# Side-chain swaps in a minibinder against ribosomal protein bL9

The target is large ribosomal subunit protein bL9 from an unclassified Planctomycetota bacterium, possibly just one domain of it.

Target sequence: MQVILMKDVEKLGSVGDVVDVTNGYARNYLLPRGLVALVSPAKVQEAQIRKKKEEGRRETEKKDLQSMAQGLAGQEFTLKAKATDEGKLFGSISPGVVTQELLRKGYTVEESAVALEENIKECGTYTVQLKFPHGVTAQIKLSVTKEE

Starting minibinder, 71 residues: QSEYEYEARQLMKKYVKQRKNEPDREFSEHQFRRALRLLLRKAEEEDPDIEEAADRLQEELMREFRRRLNQ

Folding the sequences together gives this model.
């Protein structure tokens, strides 16, 4: 059965692609979910409009991420945590703790963007890399200090 | 109002308060748009039928955000 993709479908193709699929796959999964349509001139035109819309969304997302990365670059953020006199944290600083501090400062950063090899377990100054979609990155400084 | 619509309006109000005194309006718009897109994308994953309504809501809230920052 020939169908046109109305959305990107992993392992099948991109919006606007015409592909052959089994009748069962089309009728029981793809068509009911609006992921594909039967090929027609009207559906080809609709798919091209969706493709252009999605390309515009990706470009806007990239610009917004680049703006955020520029605003983050070179900034230092301070986290106070309970620690021993030797500076060992009773807990640890996870990506979630980092994102909460960034959110408090007006930066919406997903936990998956925070590149920590290990949770931070000691007071000190750390350089943390943030990795966003579209190859956008930023580095921030975290100052972890003992809470009074 | 639906749950995602309420949350999106609360998000806009929060960003207006945070960004009202920031001189870089373009940066503030970029940050709010990103936060709004993430919220609406999550809602669309749960209910794909809202895509058009979410797009209209995004346009409305971006206009309202700009308007409130200029007050």

All structures and binding effects here come from computation, not measurement.

The binder's second helix makes most of the contacts. Its Phe27, His30, Gln31, Arg33, Arg34, Arg37 and Arg41 lie along a helical stretch of the target from Arg57 to Gly71, while its Ala35 and Leu38 meet Thr108 and Glu110 in a target loop. From the first helix, Tyr15 hydrogen-bonds to target Thr108. From the third, Asp55 forms salt bridges with target Lys53 and Arg57.

Each variant is compared with the parent, meaning the best design so far.

## 1. p.Asp49Ser

Predicted binding is essentially unchanged. Binder position 49, in the third helix, has no lasting contact with the target as either aspartate or serine, which probably explains why removing the charge matters so little. A salt bridge appears between binder Glu51 and target Arg50, but the starting design remains the parent.

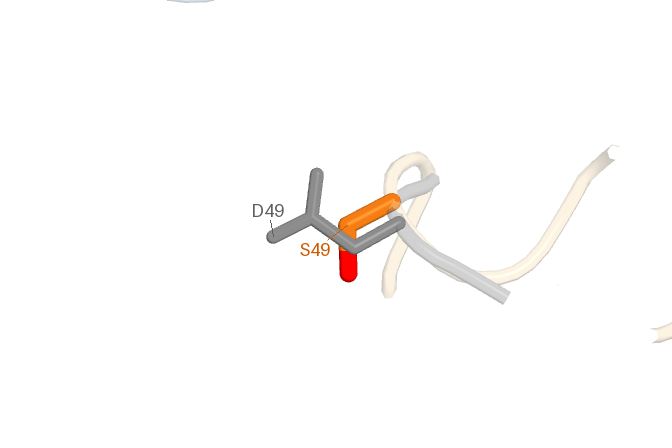
The p.Asp49Ser site, with no target residue near enough to draw; close-ups show old side chains in gray, new ones in orange and target residues in blue. Each close-up shows one of several predicted models, with close polar atoms joined by dashes; a bond that most other predictions lack is treated as absent in the text.

## 2. p.Gln31Met + p.Arg34Phe

This pair brings a large predicted gain. In the second helix, Gln31 rested against target Met68, whereas methionine reaches Gly106 and Tyr107 in the target loop. Arg34 lay against target Leu65 and Met68 and hydrogen-bonded to the Thr108 backbone. Phenylalanine gives up that bond, keeps both hydrophobic neighbors and adds contact with target Glu61. Binder Phe27 also shifts from target Tyr107 to Met68, and binder Glu51 pairs with target Lys53.

Nonpolar side chains plausibly suit this greasy patch better than polar ones, though the credit cannot be divided between the swaps. Both carry forward in the new parent.

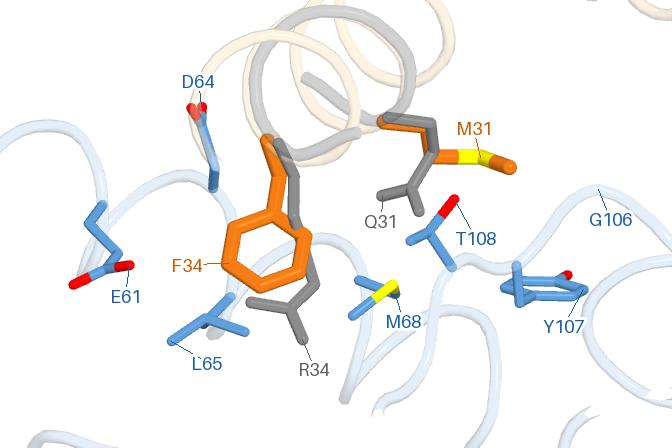
The swaps p.Gln31Met + p.Arg34Phe among target Glu61, Leu65, Met68 and Gly106 to Thr108.

## 3. p.Arg33Glu

The result is a large predicted loss. Binder Arg33 lies against target Thr60 and Asp64 and forms a salt bridge with the latter. With glutamate, the binder has no reliable modelled placement. Replacing an attraction with two neighboring negative charges is the likely cause, and Arg33 stays.

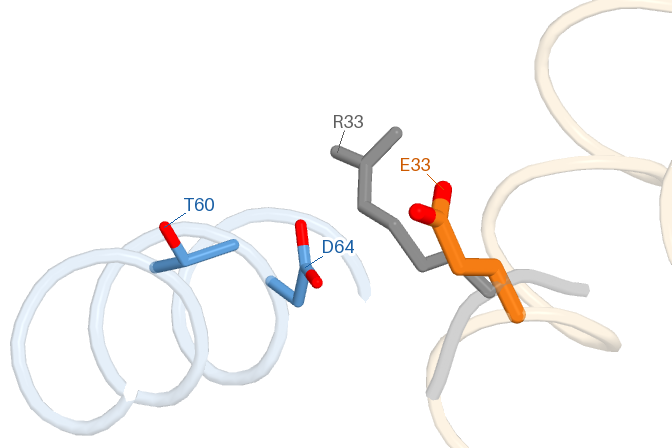
The swap p.Arg33Glu beside target Thr60 and Asp64.

## 4. p.Phe34Glu

A large predicted loss follows, and the swap is dropped. The parent's ring sits against target Glu61, Leu65 and Met68, while the variant cannot be positioned with confidence. A carboxylate would probably be poorly solvated among the hydrophobic residues and repelled by Glu61. Even the original arginine offered a long aliphatic stem and a compatible charge.

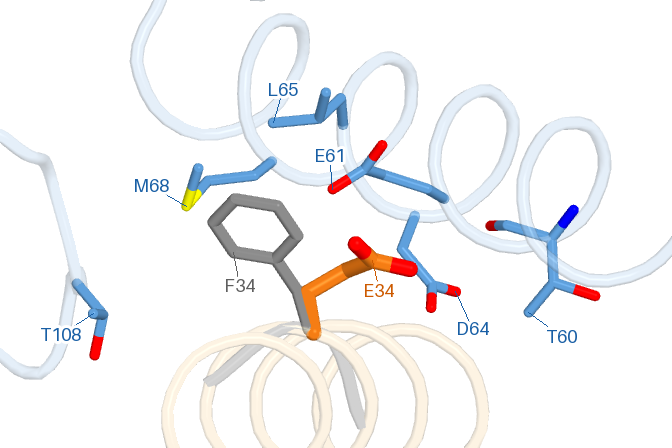
The swap p.Phe34Glu, overlaid on the parent's pose, near target Glu61, Asp64, Leu65 and Met68.

## 5. p.Arg41His

Histidine here gives a large predicted loss. Binder Arg41, farther along the second helix, forms a salt bridge with target Glu61, and the variant's binding geometry is uncertain. Histidine is shorter and mostly uncharged at neutral pH, so it probably cannot sustain that pairing. The parent keeps arginine.

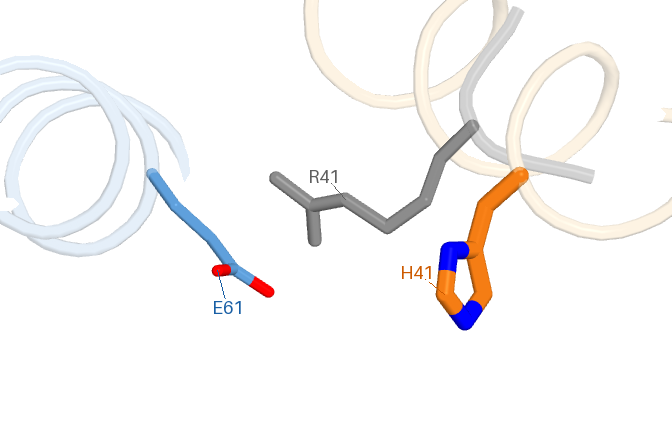
The swap p.Arg41His opposite target Glu61.

## 6. p.Glu51Arg

Reversing this charge produces a large predicted loss. In the parent, Glu51 of the third helix bridges to target Lys53 and Arg57. Arginine finds a new partner in target Glu54, but loses both earlier bridges and brings positive charge close to Arg57. This mostly basic patch appears to prefer an acid, so Glu51 is retained.

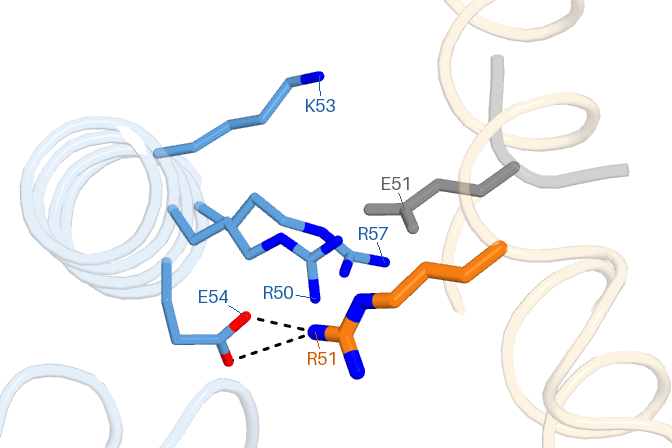
The swap p.Glu51Arg among target Arg50, Lys53, Glu54 and Arg57.

## 7. p.Glu29Gly + p.Ala35Gly

Together these cause a large predicted loss. Binder position 29 has no persistent target contact before or after. Ala35 sits against target Thr108, which glycine only grazes, and binder Met31 trades target Gly106 for Met68.

The contact changes are modest for such a drop. Two glycines may also destabilize the second helix, but neither swap is tested alone. Neither is kept.

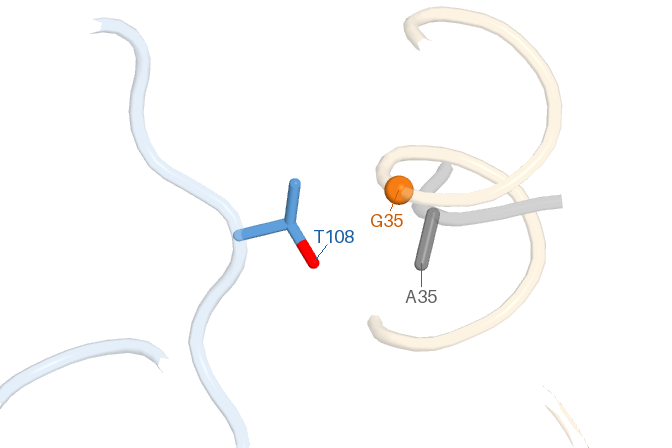
The p.Ala35Gly site of this double variant, next to target Thr108.

## 8. p.Gln18Ile

This swap yields a clear predicted gain. Gln18, in the first helix, only brushes target Leu103, Arg104 and Gly106, whereas isoleucine settles against Gly106. Neighboring binder residues engage too: Tyr15 adds contact with Gly106 and a hydrogen bond to the Thr108 backbone, and Arg19 bonds to the Gly106 backbone. Binder Phe27 lets go of target Met68, and Met31 of Gly106.

Glycine leaves the loop's backbone exposed, and a compact hydrophobic side chain may help seat the first helix against it. The variant becomes the parent.

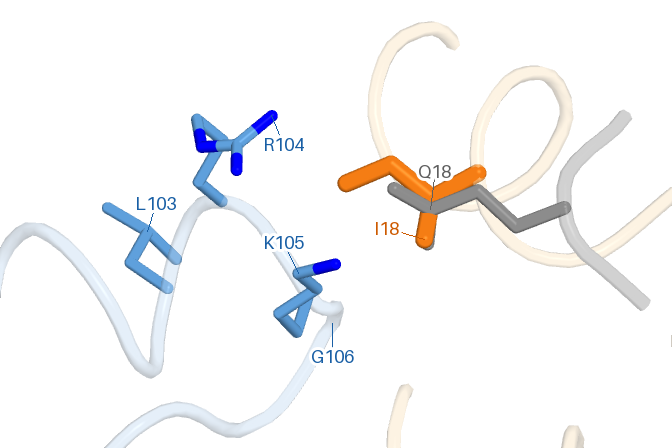
The swap p.Gln18Ile facing target Leu103, Arg104, Lys105 and Gly106.

## 9. p.Asp55Pro

The outcome is a large predicted loss. Binder Asp55 pairs with target Lys53 and Arg57, and with proline no dependable complex emerges. Proline removes the charge and, lacking a backbone amide hydrogen, may also distort the third helix. Either could account for the result, and Asp55 stays.

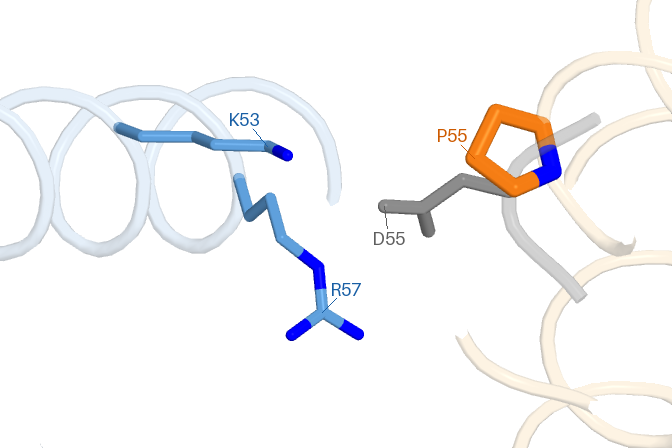
The swap p.Asp55Pro near target Lys53 and Arg57.

## 10. p.Met31Tyr

Tyrosine at this position means a large predicted loss. In the current parent, Met31 fits against target Ser67, Met68 and Tyr107. The ring keeps the last two contacts and adds a hydrogen bond to the Met68 backbone. However, binder Tyr15 and Arg19 lose their bonds to the target backbone at Thr108 and Gly106, respectively.

The bulkier, stiffer side chain may disturb how the first helix meets the loop. Methionine is retained.

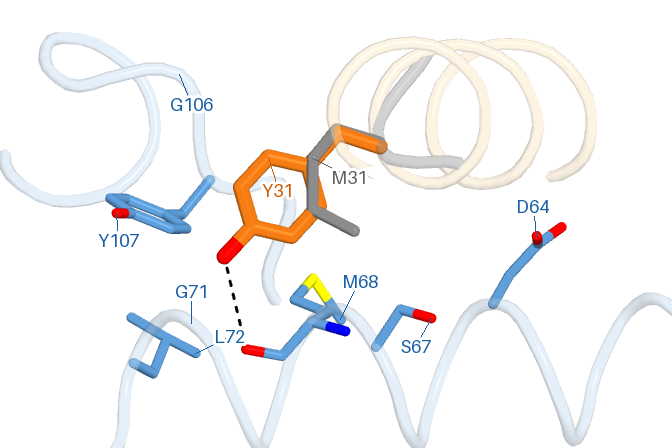
The swap p.Met31Tyr among target Ser67, Met68, Gly71, Gly106 and Tyr107.

## 11. p.Arg19Ala + p.Arg41Tyr

The combination shows a large predicted loss and is set aside. Binder Arg19 touches target Gly106 and bonds to its backbone, while binder Arg41 pairs with target Glu61. The variant has no well-defined docking position. Alanine offers little surface and tyrosine no positive charge. The change at 41 could be enough, given variant 5, but the two effects are not separated.

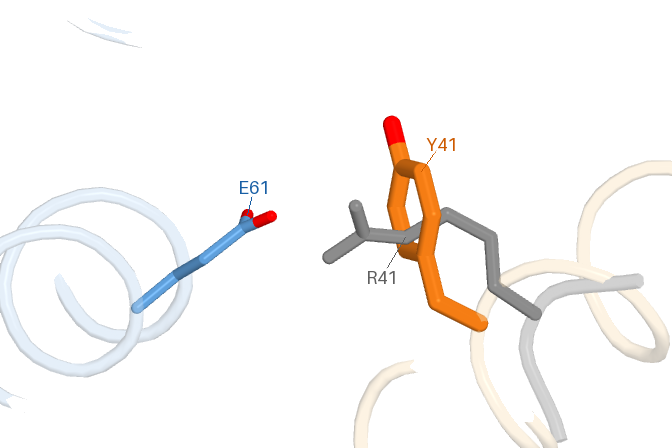
The p.Arg41Tyr site of this double variant, opposite target Glu61.

## 12. p.Leu38Asn + p.Asp55Leu

Here the swaps lead to a large predicted loss. In the parent, Leu38 leans on target Glu110 and Asp55 bridges to target Lys53 and Arg57. The variant's contacts cannot be assigned with confidence. Asparagine reduces nonpolar surface, while leucine removes the same negative charge that proline did in variant 9. Either swap may be responsible, and neither carries forward.

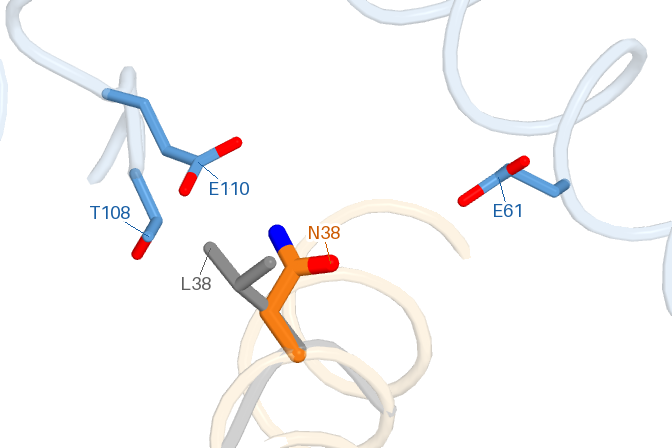
The p.Leu38Asn site of this double variant, overlaid on the parent's pose, with target Glu61, Thr108 and Glu110.

## 13. p.Tyr15Phe

There is no appreciable predicted change. Binder Tyr15 hydrogen-bonds to the target backbone at Gly106 and Thr108, and to the Thr108 side chain. Phenylalanine loses all these bonds but stays against Gly106, and binder Phe34 picks up contact with Thr108.

The hydroxyl seems dispensable, perhaps because its bonds merely replace those it would make with water. With no advantage to the swap, the parent keeps Tyr15.

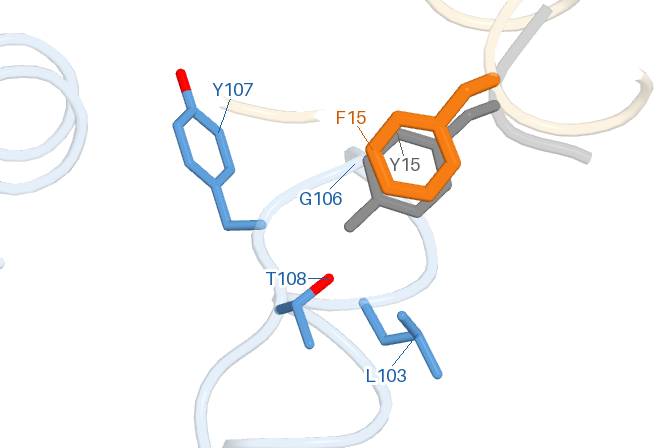
The swap p.Tyr15Phe beside target Leu103, Gly106, Tyr107 and Thr108.

## 14. p.Arg19Trp

A clear predicted gain accompanies this swap. Arg19 touches target Gly106 and bonds to its backbone, whereas tryptophan gives up the bond and spreads across both Gly106 and Tyr107. Binder Phe34 gains contact with target Thr108, and binder Tyr15 loses its bond to that residue's backbone.

Covering the loop with a broad aromatic face appears to be worth more than those hydrogen bonds. Trp19 joins the parent.

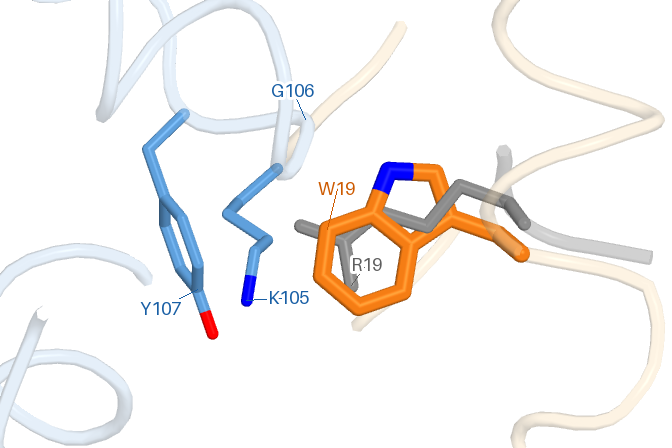
The swap p.Arg19Trp near target Lys105, Gly106 and Tyr107.

## 15. p.Ile18Glu + p.Arg37Lys

These swaps register a large predicted loss. Binder Ile18 now rests against target Lys105 and Gly106, and binder Arg37 sits near the like-charged target Arg57. The modelling does not settle on a trustworthy arrangement for the variant.

Lysine preserves the charge at 37, so suspicion falls more on replacing the hydrophobic contact at 18 with an acid, although that remains unproven. The parent stands.

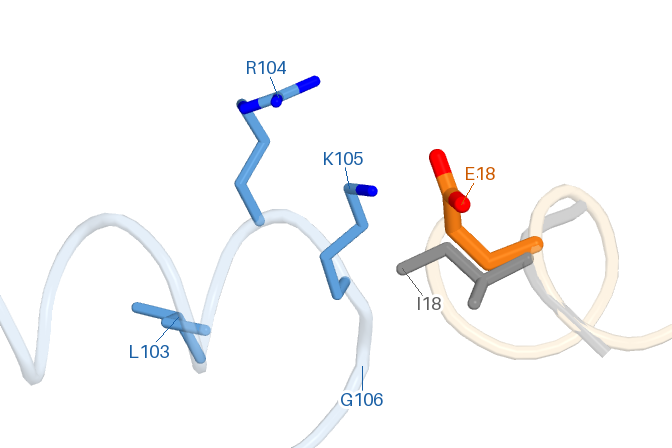
The p.Ile18Glu site of this double variant, overlaid on the parent's pose, with target Leu103 to Gly106.

## 16. p.Phe27Ala + p.Ala35Ser

This variant comes out as a clear predicted loss. Binder Phe27 covers target Ser67 and Gly71, while alanine scarcely reaches Ser67. At binder position 35, serine preserves alanine's contact with target Thr108 and adds a hydrogen bond to it. Losing the ring's coverage is the more obvious explanation, though serine's own effect is unknown. Both swaps are discarded.

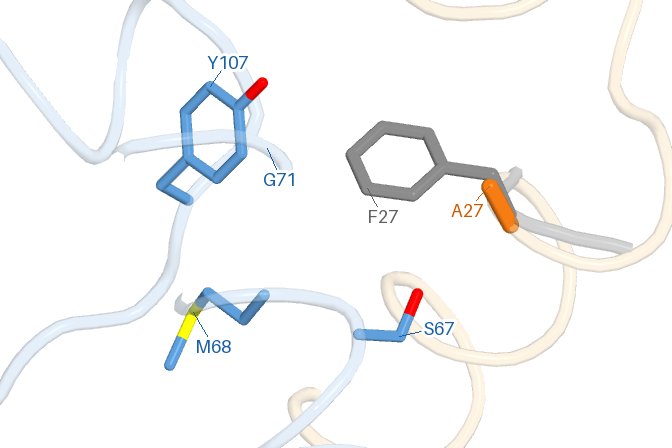
The p.Phe27Ala site of this double variant, with target Ser67, Met68, Gly71 and Tyr107.

## What this target wants

The best design is variant 14, which carries p.Gln18Ile + p.Arg19Trp + p.Gln31Met + p.Arg34Phe. It shows a large predicted gain over the start, and its interface is modelled with confidence.

Final sequence: QSEYEYEARQLMKKYVKIWKNEPDREFSEHMFRFALRLLLRKAEEEDPDIEEAADRLQEELMREFRRRLNQ

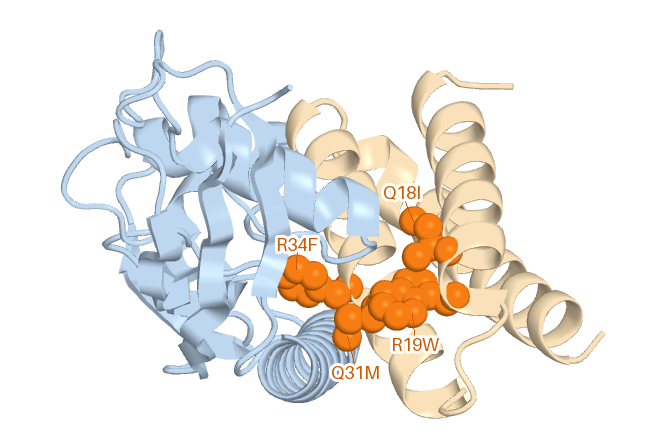
The whole final complex, with the target in pale blue, the binder in pale orange and side chains that differ from the start as orange spheres.

The predictions favor a hydrophobic center: Phe34 against target Leu65 and Met68, flexible Met31 between target Met68 and Tyr107, and probably a large ring at binder position 27. They also favor nonpolar cover for the target loop around Gly106, supplied by Ile18 and Trp19, with either tyrosine or phenylalanine at binder position 15. Binder His30, Ala35 and Leu38 fill out the interface, but their individual contributions are untested.

Around this center, the predictions favor complementary charges. Binder Arg33 and Arg41 meet target Asp64 and Glu61, while binder Glu51 and Asp55 face target Lys53 and Arg57.

They disfavor reversing or removing those charges, putting an acid at binder position 34 or crowding position 31 with tyrosine, and probably also placing glycine or proline within the contacting helices. An added hydrogen bond does not by itself signal better predicted binding here, and every predicted gain comes with a polar side chain giving way to a more hydrophobic one.